The starting design is a 64-residue minibinder that lies against RimP, a ribosome maturation factor from Fokinia. Its first strand pairs with a strand of the target, while its second and fourth strands and nearby loops meet an adjoining helix. The structures and binding effects described here are inferred by computation, and none has been observed experimentally.

Target sequence: MQYNAIFKLRSEEIIFNILSAALLSMNYEIVRIRIGNNTHVEILVERVTGEAISIDETAEIARYIKPLLYQGNAILLHEQNFSPANYSYDVSSCGVEKPLTREKDLLRAIGKRVSVKLYRSIIDQNRSKLKKLEGELLKLTDTAITIQYNSAEINVPFDNISDIILVYIPWKTKK

Starting binder: EPPYRFRVRILDDDDYLEYIIESPDGRRAVFRIRSRDRNRIRVRDDRVDVETDDGDEYRYRFRL

Co-folded model of the target and the binder:
Amino acid sequence: MQYNAIFKLRSEEIIFNILSAALLSMNYEIVRIRIGNNTHVEILVERVTGEAISIDETAEIARYIKPLLYQGNAILLHEQNFSPANYSYDVSSCGVEKPLTREKDLLRAIGKRVSVKLYRSIIDQNRSKLKKLEGELLKLTDTAITIQYNSAEINVPFDNISDIILVYIPWKTKK
Amino acid sequence: EPPYRFRVRILDDDDYLEYIIESPDGRRAVFRIRSRDRNRIRVRDDRVDVETDDGDEYRYRFRL
């Protein structure tokens, strides 16, 4: 199994490699890193237990980001034309519609409703062009997931997944 | 707990953290606290209460 959507760019991978060990030592894991269009970096974090971080934890993690990046391997980042000082950094908790970026996220989501955005459209049996699917995640293989979309089982290769998130069903929670 | 989403942004000068607290219905409360301050933050149904180290109290409404 080689599903990993934590990062998509080499600069994001380098940032992940700098931050991951320190956050793990504090009992946090990075769920997703994205460098945005306006010189900002989004870092999505949860506790190693899979629980959402509190507002106080979110702020504490945020205080560590720049110091860790300044101490990290600046040569690799500069080769990517990324200077940490020129970016702002957002640290976020996972909401209920959590991105599924790691193999363990997909495994935990089996039996749950997910929304999948595709890089390449697929054609369903009604000749509809689909760029987005919503349905129950049935299973995964080394290279793909299977989604129950209406009455059909649709196989989606990992390399066609642009984004996949949990779907929140508020009527099932009493809050 | 209700599914609030928390975001904290480091501002360019490193003097401030910008807090963005998103309620389940998508409204947001946005405010800034000096990065060195450990203010007490309480999330209510309709607002966020912030108590500073000096004892001042601020309220921020959830808005679109």
């Amino acid at each position: 199994m080689q599903y990993n959507a934590i990062f998509k760019l080499r600069s994001e991978e380098i940032i992940f490699n700098i931050l991951s060990a320190a956050l793990l030592s504090m009992n946090y894991e990075i769920v997703r890193i994205r460098i945005g269009n306006n010189t900002h970096v989004e870092i999505l974090v949860e506790r190693v237990t899979g629980e959402a971080i509190s507002i106080d934890e979110t702020a504490e993690i945020a205080r560590y980001i720049k110091p860790l990046l300044y101490q990290g391997n600046a040569i690799l980042l500069h080769e990517q034309n990324f200077s940490p000082a020129n970016y702002s950094y957002d640290v976020s908790s996972c909401g209920v519609e959590k991105p599924l970026t790691r193999e363990k996220d997909l495994l935990r989501a089996i039996g749950k409703r997910v929304s999948v955005k595709l890089y390449r459209s697929i054609i369903d049996q009604n000749r509809s062009k689909l760029k987005k699917l919503e349905g129950e995640l049935l299973k995964l293989t080394d290279t793909a997931i299977t989604i129950q979309y209406n009455s059909a089982e649709i196989n989606v290769p990992f390399d066609n997944i642009s984004d996949i998130i949990l779907v929140y069903i508020p009527w099932k929670t009493k809050k | 707990e209700p599914p609030y989403r928390f975001r904290v942004r480091i501002l360019d000068d490193d003097d401030y953290l910008e807090y963005i607290i998103e309620s389940p219905d998508g409204r947001r409360a946005v405010f800034r606290i000096r990065s060195r301050d450990r203010n007490r933050i309480r999330v209510r149904d309709d607002r966020v209460d912030v108590e500073t180290d000096d004892g001042d109290e601020y309220r921020y409404r959830f808005r679109l």

The paired target strand runs through Tyr89, Asp90 and Val91, and the helix presents Ile55, Ala59 and Ala62 beside charged residues such as Asp56, Glu60, Arg63 and Lys66. Each mutant is compared with the parent, meaning the best design up to that point. Mutated positions always belong to the binder.

Histidine in place of Asp37, in a loop, scores below the parent. The hydrogen bond to the target's Arg63 uses the binder backbone and survives, but binder Ile10 and Leu17 lose some packing. Removing a negative charge near an arginine may also contribute.

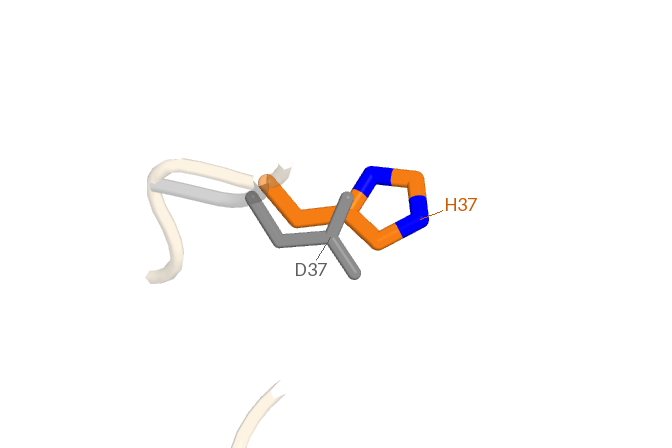
Histidine in place of Asp37, with no target residue near enough to draw; close-ups show old side chains in gray, new ones in orange and target residues in blue. In every panel, a dashed line is a polar contact in that particular model; the discussion ignores those that don't recur across predictions.

Tyrosine in place of Phe6, on the first strand, scores level with the parent. The ring still lies against target Ser54, Ile55, Thr58 and Ser93 and now reaches Ile53, but the added hydroxyl finds no hydrogen-bond partner. Phenylalanine stays.

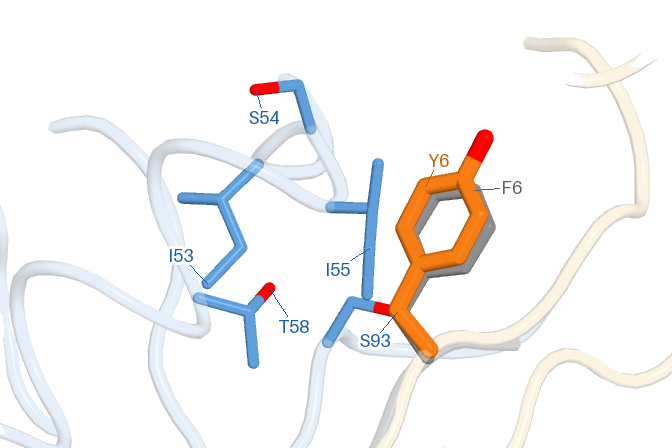
Tyrosine in place of Phe6, with target Ile53, Ser54, Ile55, Thr58 and Ser93.

With threonine in place of Arg5 and asparagine in place of Arg7, both on the first strand, the mutant is predicted to bind far more weakly. Position 5 loses its hydrogen bond to the backbone of target Ser93, and position 7 trades a salt bridge with Asp90 for a hydrogen bond to Ser92. The shorter side chains probably lack the necessary reach, although their separate effects are unknown.

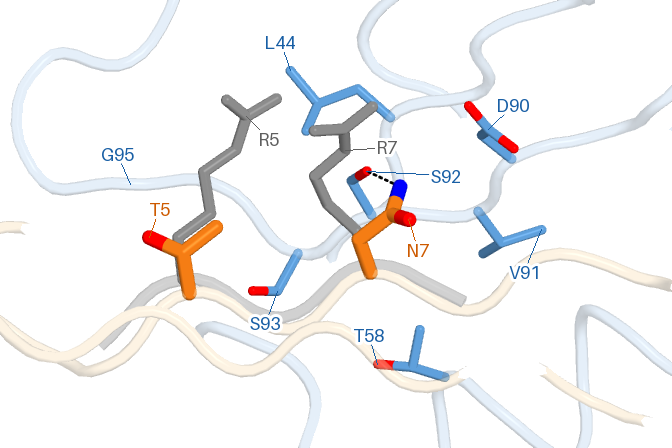
Threonine in place of Arg5 and asparagine in place of Arg7, with target residues including Asp90, Ser92, Ser93 and Gly95.

Glutamine in place of Val8, midway along the same strand, is expected to hurt greatly. Valine fits against Thr58, Ala59 and Ala62 of the target helix. Glutamine hydrogen-bonds to Thr58 but loses Ala62, suggesting that a long polar side chain is ill suited to this largely nonpolar patch.

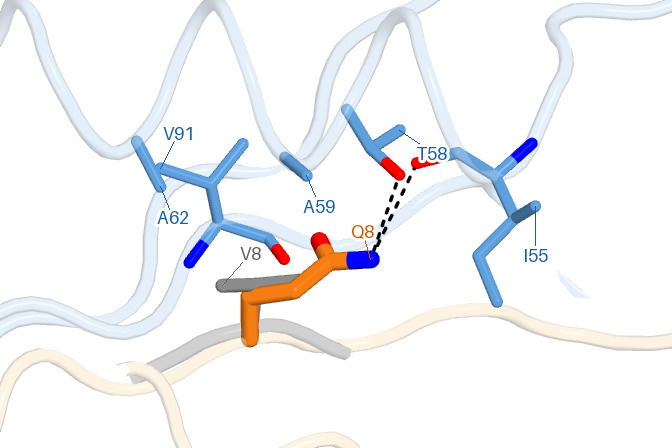
Glutamine in place of Val8, with target Ile55, Thr58, Ala59, Ala62 and Val91.

Threonine in place of Ile41, on the fourth strand, is predicted to bind more tightly. It keeps the contact with target Ile55 and adds side-chain and backbone hydrogen bonds to Asp56. Having both a methyl and a hydroxyl, threonine plausibly suits this boundary between nonpolar and charged surface. This mutant becomes the parent.

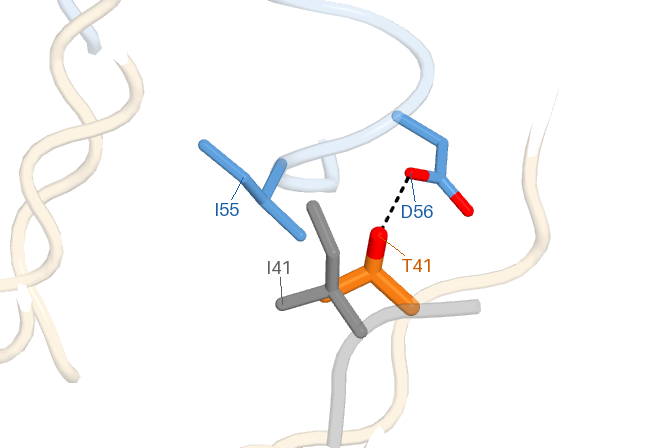
Threonine in place of Ile41, with target Ile55 and Asp56.

Serine in place of Asp14, in the loop after the first strand, leaves the score essentially unchanged and is not adopted. The aspartate's salt bridge with target Lys66 disappears and serine makes no lasting contact, so that ion pair appears dispensable.

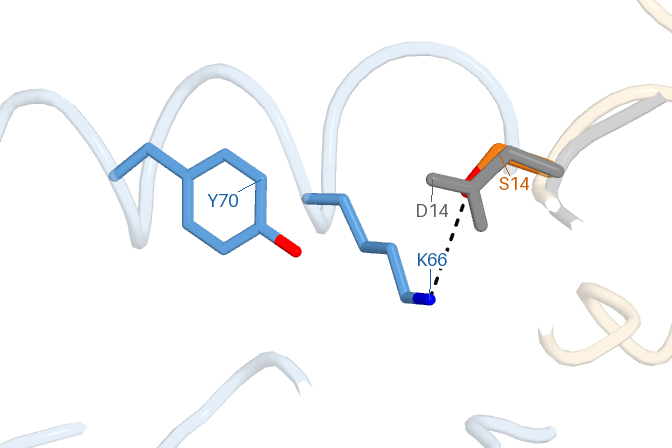
Serine in place of Asp14, with target Lys66 and Tyr70.

A mutant with aspartate in place of Ile10, on the first strand, and isoleucine in place of Leu17, on the second, scores below the parent. Asp10 gains a salt bridge with target Lys66 but gives up packing against Ala62 and Tyr89, while position 17 loses Ala59. The lost nonpolar contact may outweigh the new ion pair, but neither mutation can be blamed individually.

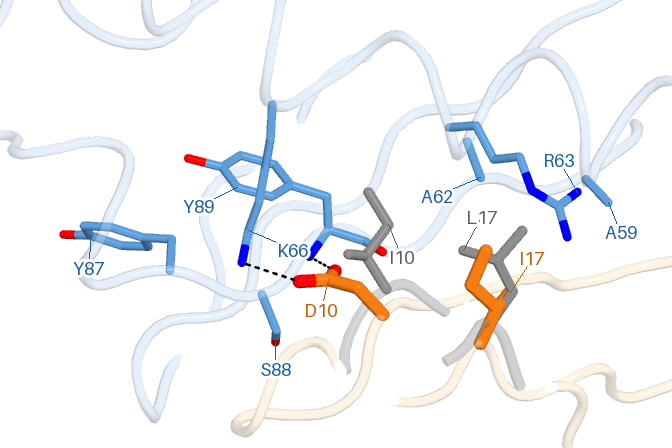
Aspartate in place of Ile10 and isoleucine in place of Leu17, with target residues including Ala59, Ala62, Lys66 and Tyr89.

Tyrosine in place of Phe6, now alongside Thr41, is expected to hurt. In this parent phenylalanine already reaches target Ile53, whereas tyrosine does not, and binder Ile10 also loses contact with Tyr89. The hydroxyl brings no benefit in either setting, and its cost seems to depend on the surrounding design.

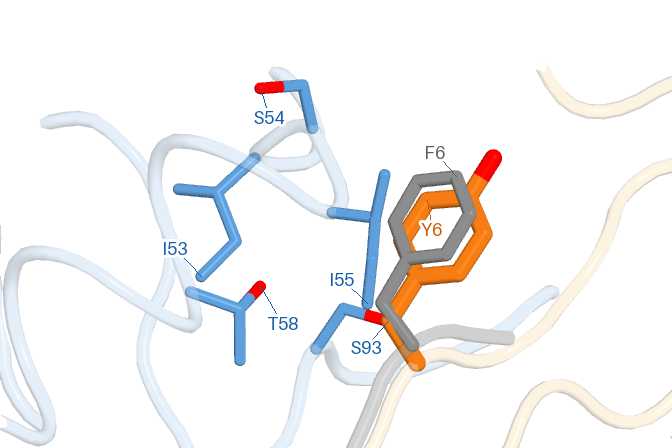
Tyrosine in place of Phe6, shown with Ile53, Ser54, Ile55, Thr58 and Ser93 of the target.

Alanine in place of the loop residue Arg38 scores far below the parent. Arginine forms a salt bridge with target Glu60 and lies against Arg63 despite their like charge; alanine only grazes Arg63. Binder Phe6, Ile10 and Leu17 also lose contacts while others appear, so the long side chain may help to seat the whole binder.

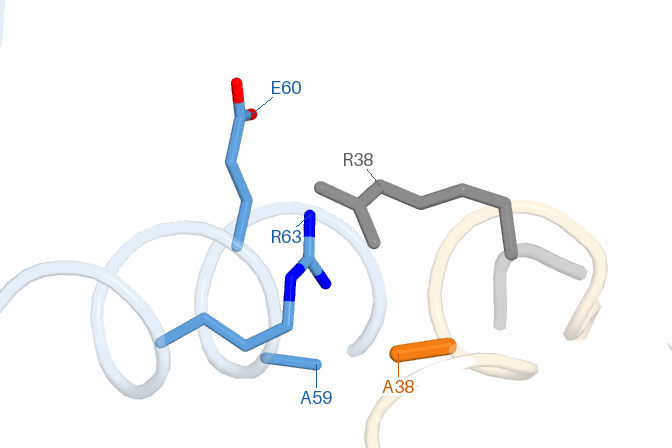
Alanine in place of Arg38, with target Ala59, Glu60 and Arg63.

Proline in place of Asp12 and glutamate in place of Ser35, both in loops, together give a mutant predicted to bind more tightly. Where aspartate made no stable contact, proline rests against target Tyr87 and Ser88. Position 35 exchanges a backbone hydrogen bond to Arg63 for packing and a salt bridge with Lys66. Binder Asp14 and Arg38 lose their salt bridges, which suggests that Arg38 offers more than its ion pair. The credit cannot be divided, and both mutations enter the parent.

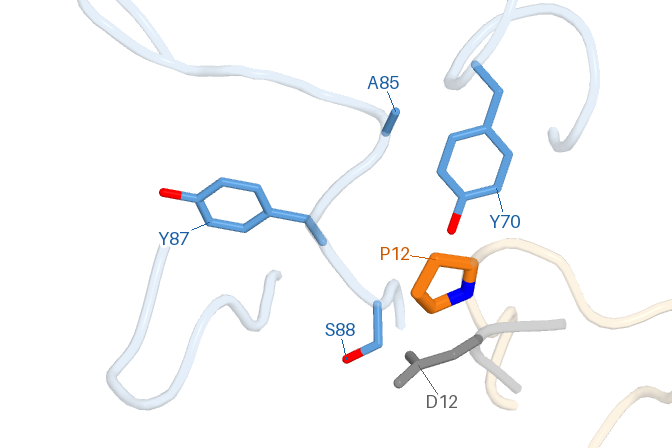
Proline in place of Asp12, with target Tyr70, Ala85, Tyr87 and Ser88.

Serine in place of Glu35, combined with isoleucine in place of Val48 on the fifth strand, is predicted to bind more weakly. Position 35 releases target Lys66 and returns to Arg63, and binder Pro12 loses Tyr87. Position 48 makes no sustained target contact with either residue, so the reversion is the likelier cause, although an effect on the binder's fold remains possible.

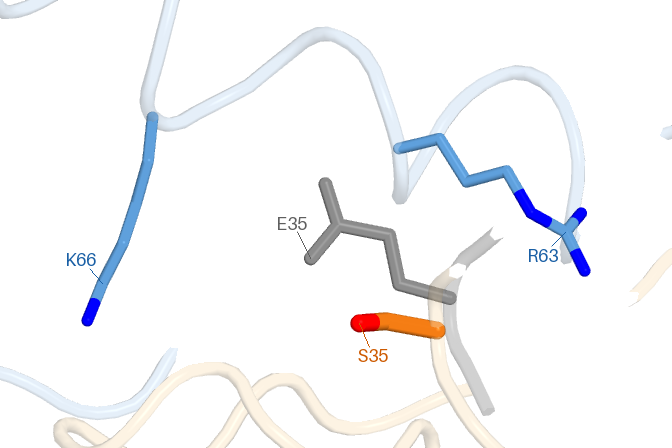
Serine in place of Glu35, with target Arg63 and Lys66.

Threonine in place of Asn39, on the fourth strand, is expected to help. Asparagine only brushes target Asp56, whereas threonine hydrogen-bonds to it, and binder Arg38 recovers its salt bridge with Glu60. A second hydroxyl at Asp56, on a residue that favors strands, may steady this region. The mutation is carried forward.

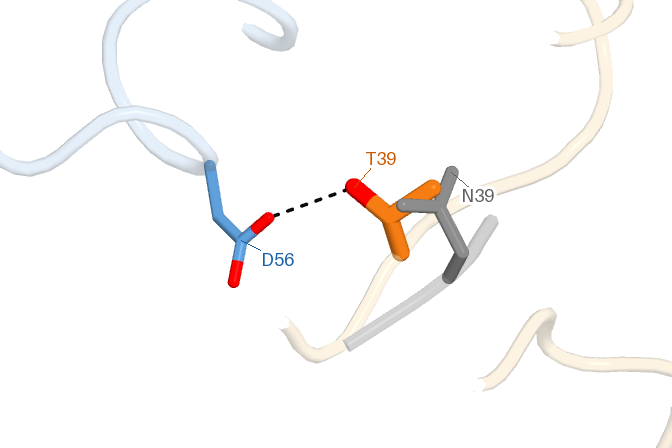
Threonine in place of Asn39, with target Asp56.

Valine in place of Ile10 scores about the same as the parent, which keeps isoleucine. The smaller residue no longer packs against target Tyr89 but retains the backbone pairing with it, along with contacts to Ala62, Lys66 and Tyr70. Either branched nonpolar side chain seems adequate.

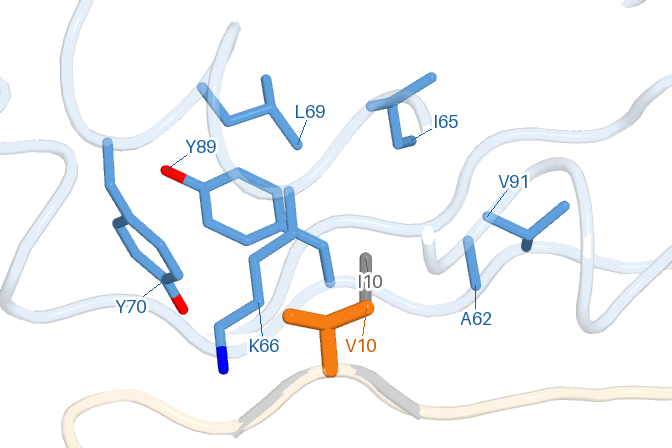
Valine in place of Ile10, with target residues including Ala62, Lys66, Tyr70 and Tyr89.

Isoleucine in place of Glu35 is expected neither to help nor to hurt, and glutamate is retained. The salt bridge goes, as do the contacts of binder Pro12 with target Tyr87 and Ser88, but isoleucine packs against both Arg63 and Lys66. Reaching Lys66, which serine does not do, may matter more here than charge.

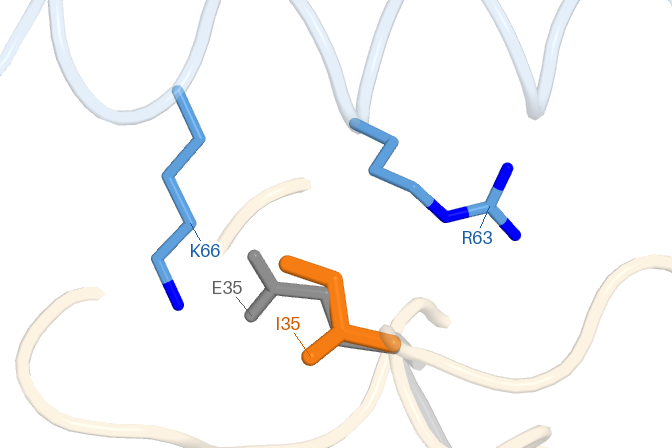
Isoleucine in place of Glu35, with target Arg63 and Lys66.

Lysine in place of Pro2, near the binder's amino terminus, makes no appreciable difference to the score and is set aside. Proline rests on target Tyr168, which lysine scarcely meets, so this peripheral contact seems to count for little.

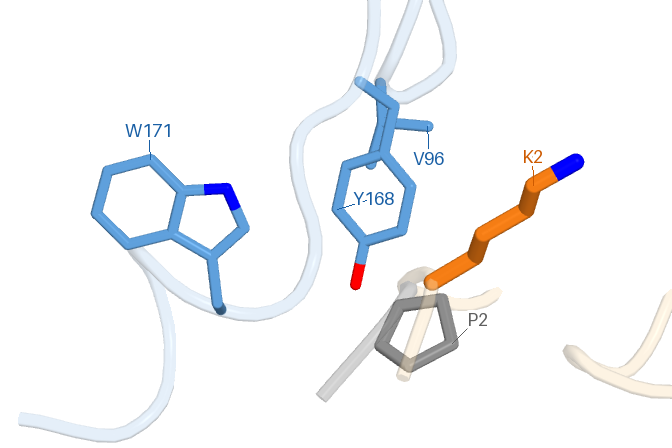
Lysine in place of Pro2, with target Val96, Tyr168 and Trp171.

Methionine in place of Ile20, on the second strand, also scores on a par with the parent and is not kept. Both residues make only glancing contact with target Ile55, leaving little at the interface to gain or lose.

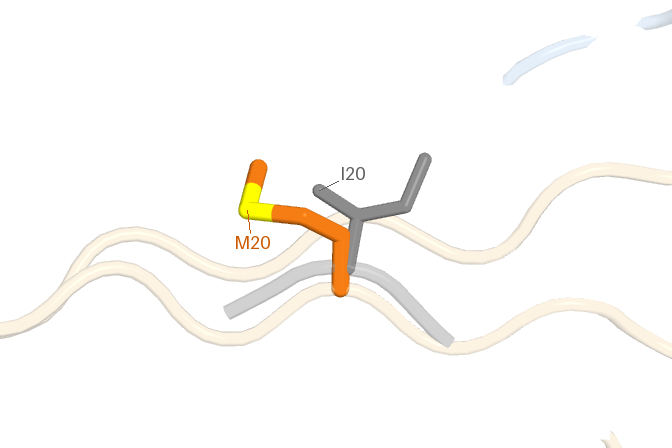
Methionine in place of Ile20, with no target residue near enough to draw.

Methionine in place of Pro2 together with tyrosine in place of Arg7 scores below the parent. Methionine preserves the contact with target Tyr168. Tyrosine still covers Asp90 and Ser92 but cannot form the salt bridge, and binder Phe6 loses its backbone hydrogen bonds to Ser93. Since position 2 tolerates lysine, the loss of arginine is the more probable cause, though it is not tested alone.

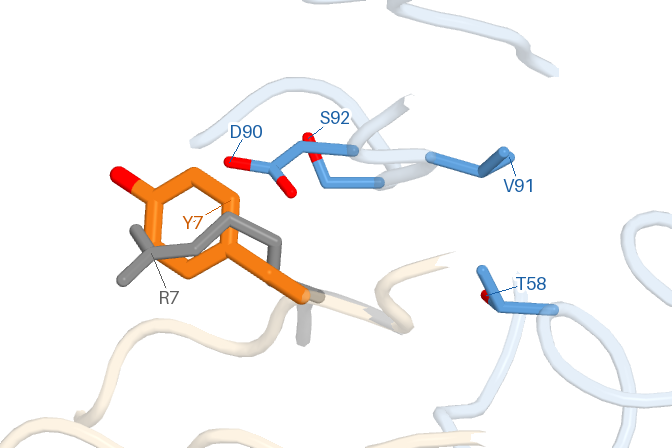
Tyrosine in place of Arg7, with target Thr58, Asp90, Val91 and Ser92.

The best design overall therefore carries Pro12, Glu35, Thr39 and Thr41. It is predicted to bind far more tightly than the starting design, and its interface is modelled with confidence.

Final binder: EPPYRFRVRILPDDDYLEYIIESPDGRRAVFRIRERDRTRTRVRDDRVDVETDDGDEYRYRFRL

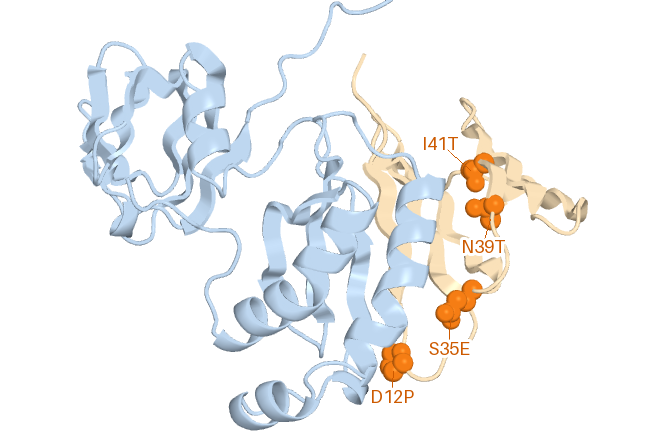
The final complex, with the target in pale blue, the binder in pale orange and side chains that differ from the start as orange spheres.

For this target, the predictions favor a binder strand that pairs through positions 6, 8 and 10 with target Ser93, Val91 and Tyr89. Its side chains facing the helix are best kept nonpolar: phenylalanine at 6, valine at 8, and isoleucine or valine at 10. On the opposite face, Arg7 and Arg9 meet target Asp90, and mutants that replace Arg7 fare worse, though always with a second mutation present.

Along the helix, the predictions favor threonines at binder positions 39 and 41 for target Asp56, arginine at 38 beside Glu60, and aspartate over histidine at 37. Proline at 12 is favored in company with a residue at 35 that reaches target Lys66, whether glutamate or isoleucine. Binder positions 2, 14 and 20 appear tolerant. The changes to avoid are shortening Arg38, adding a hydroxyl to Phe6, and giving up nonpolar packing on the first strand for a new polar contact.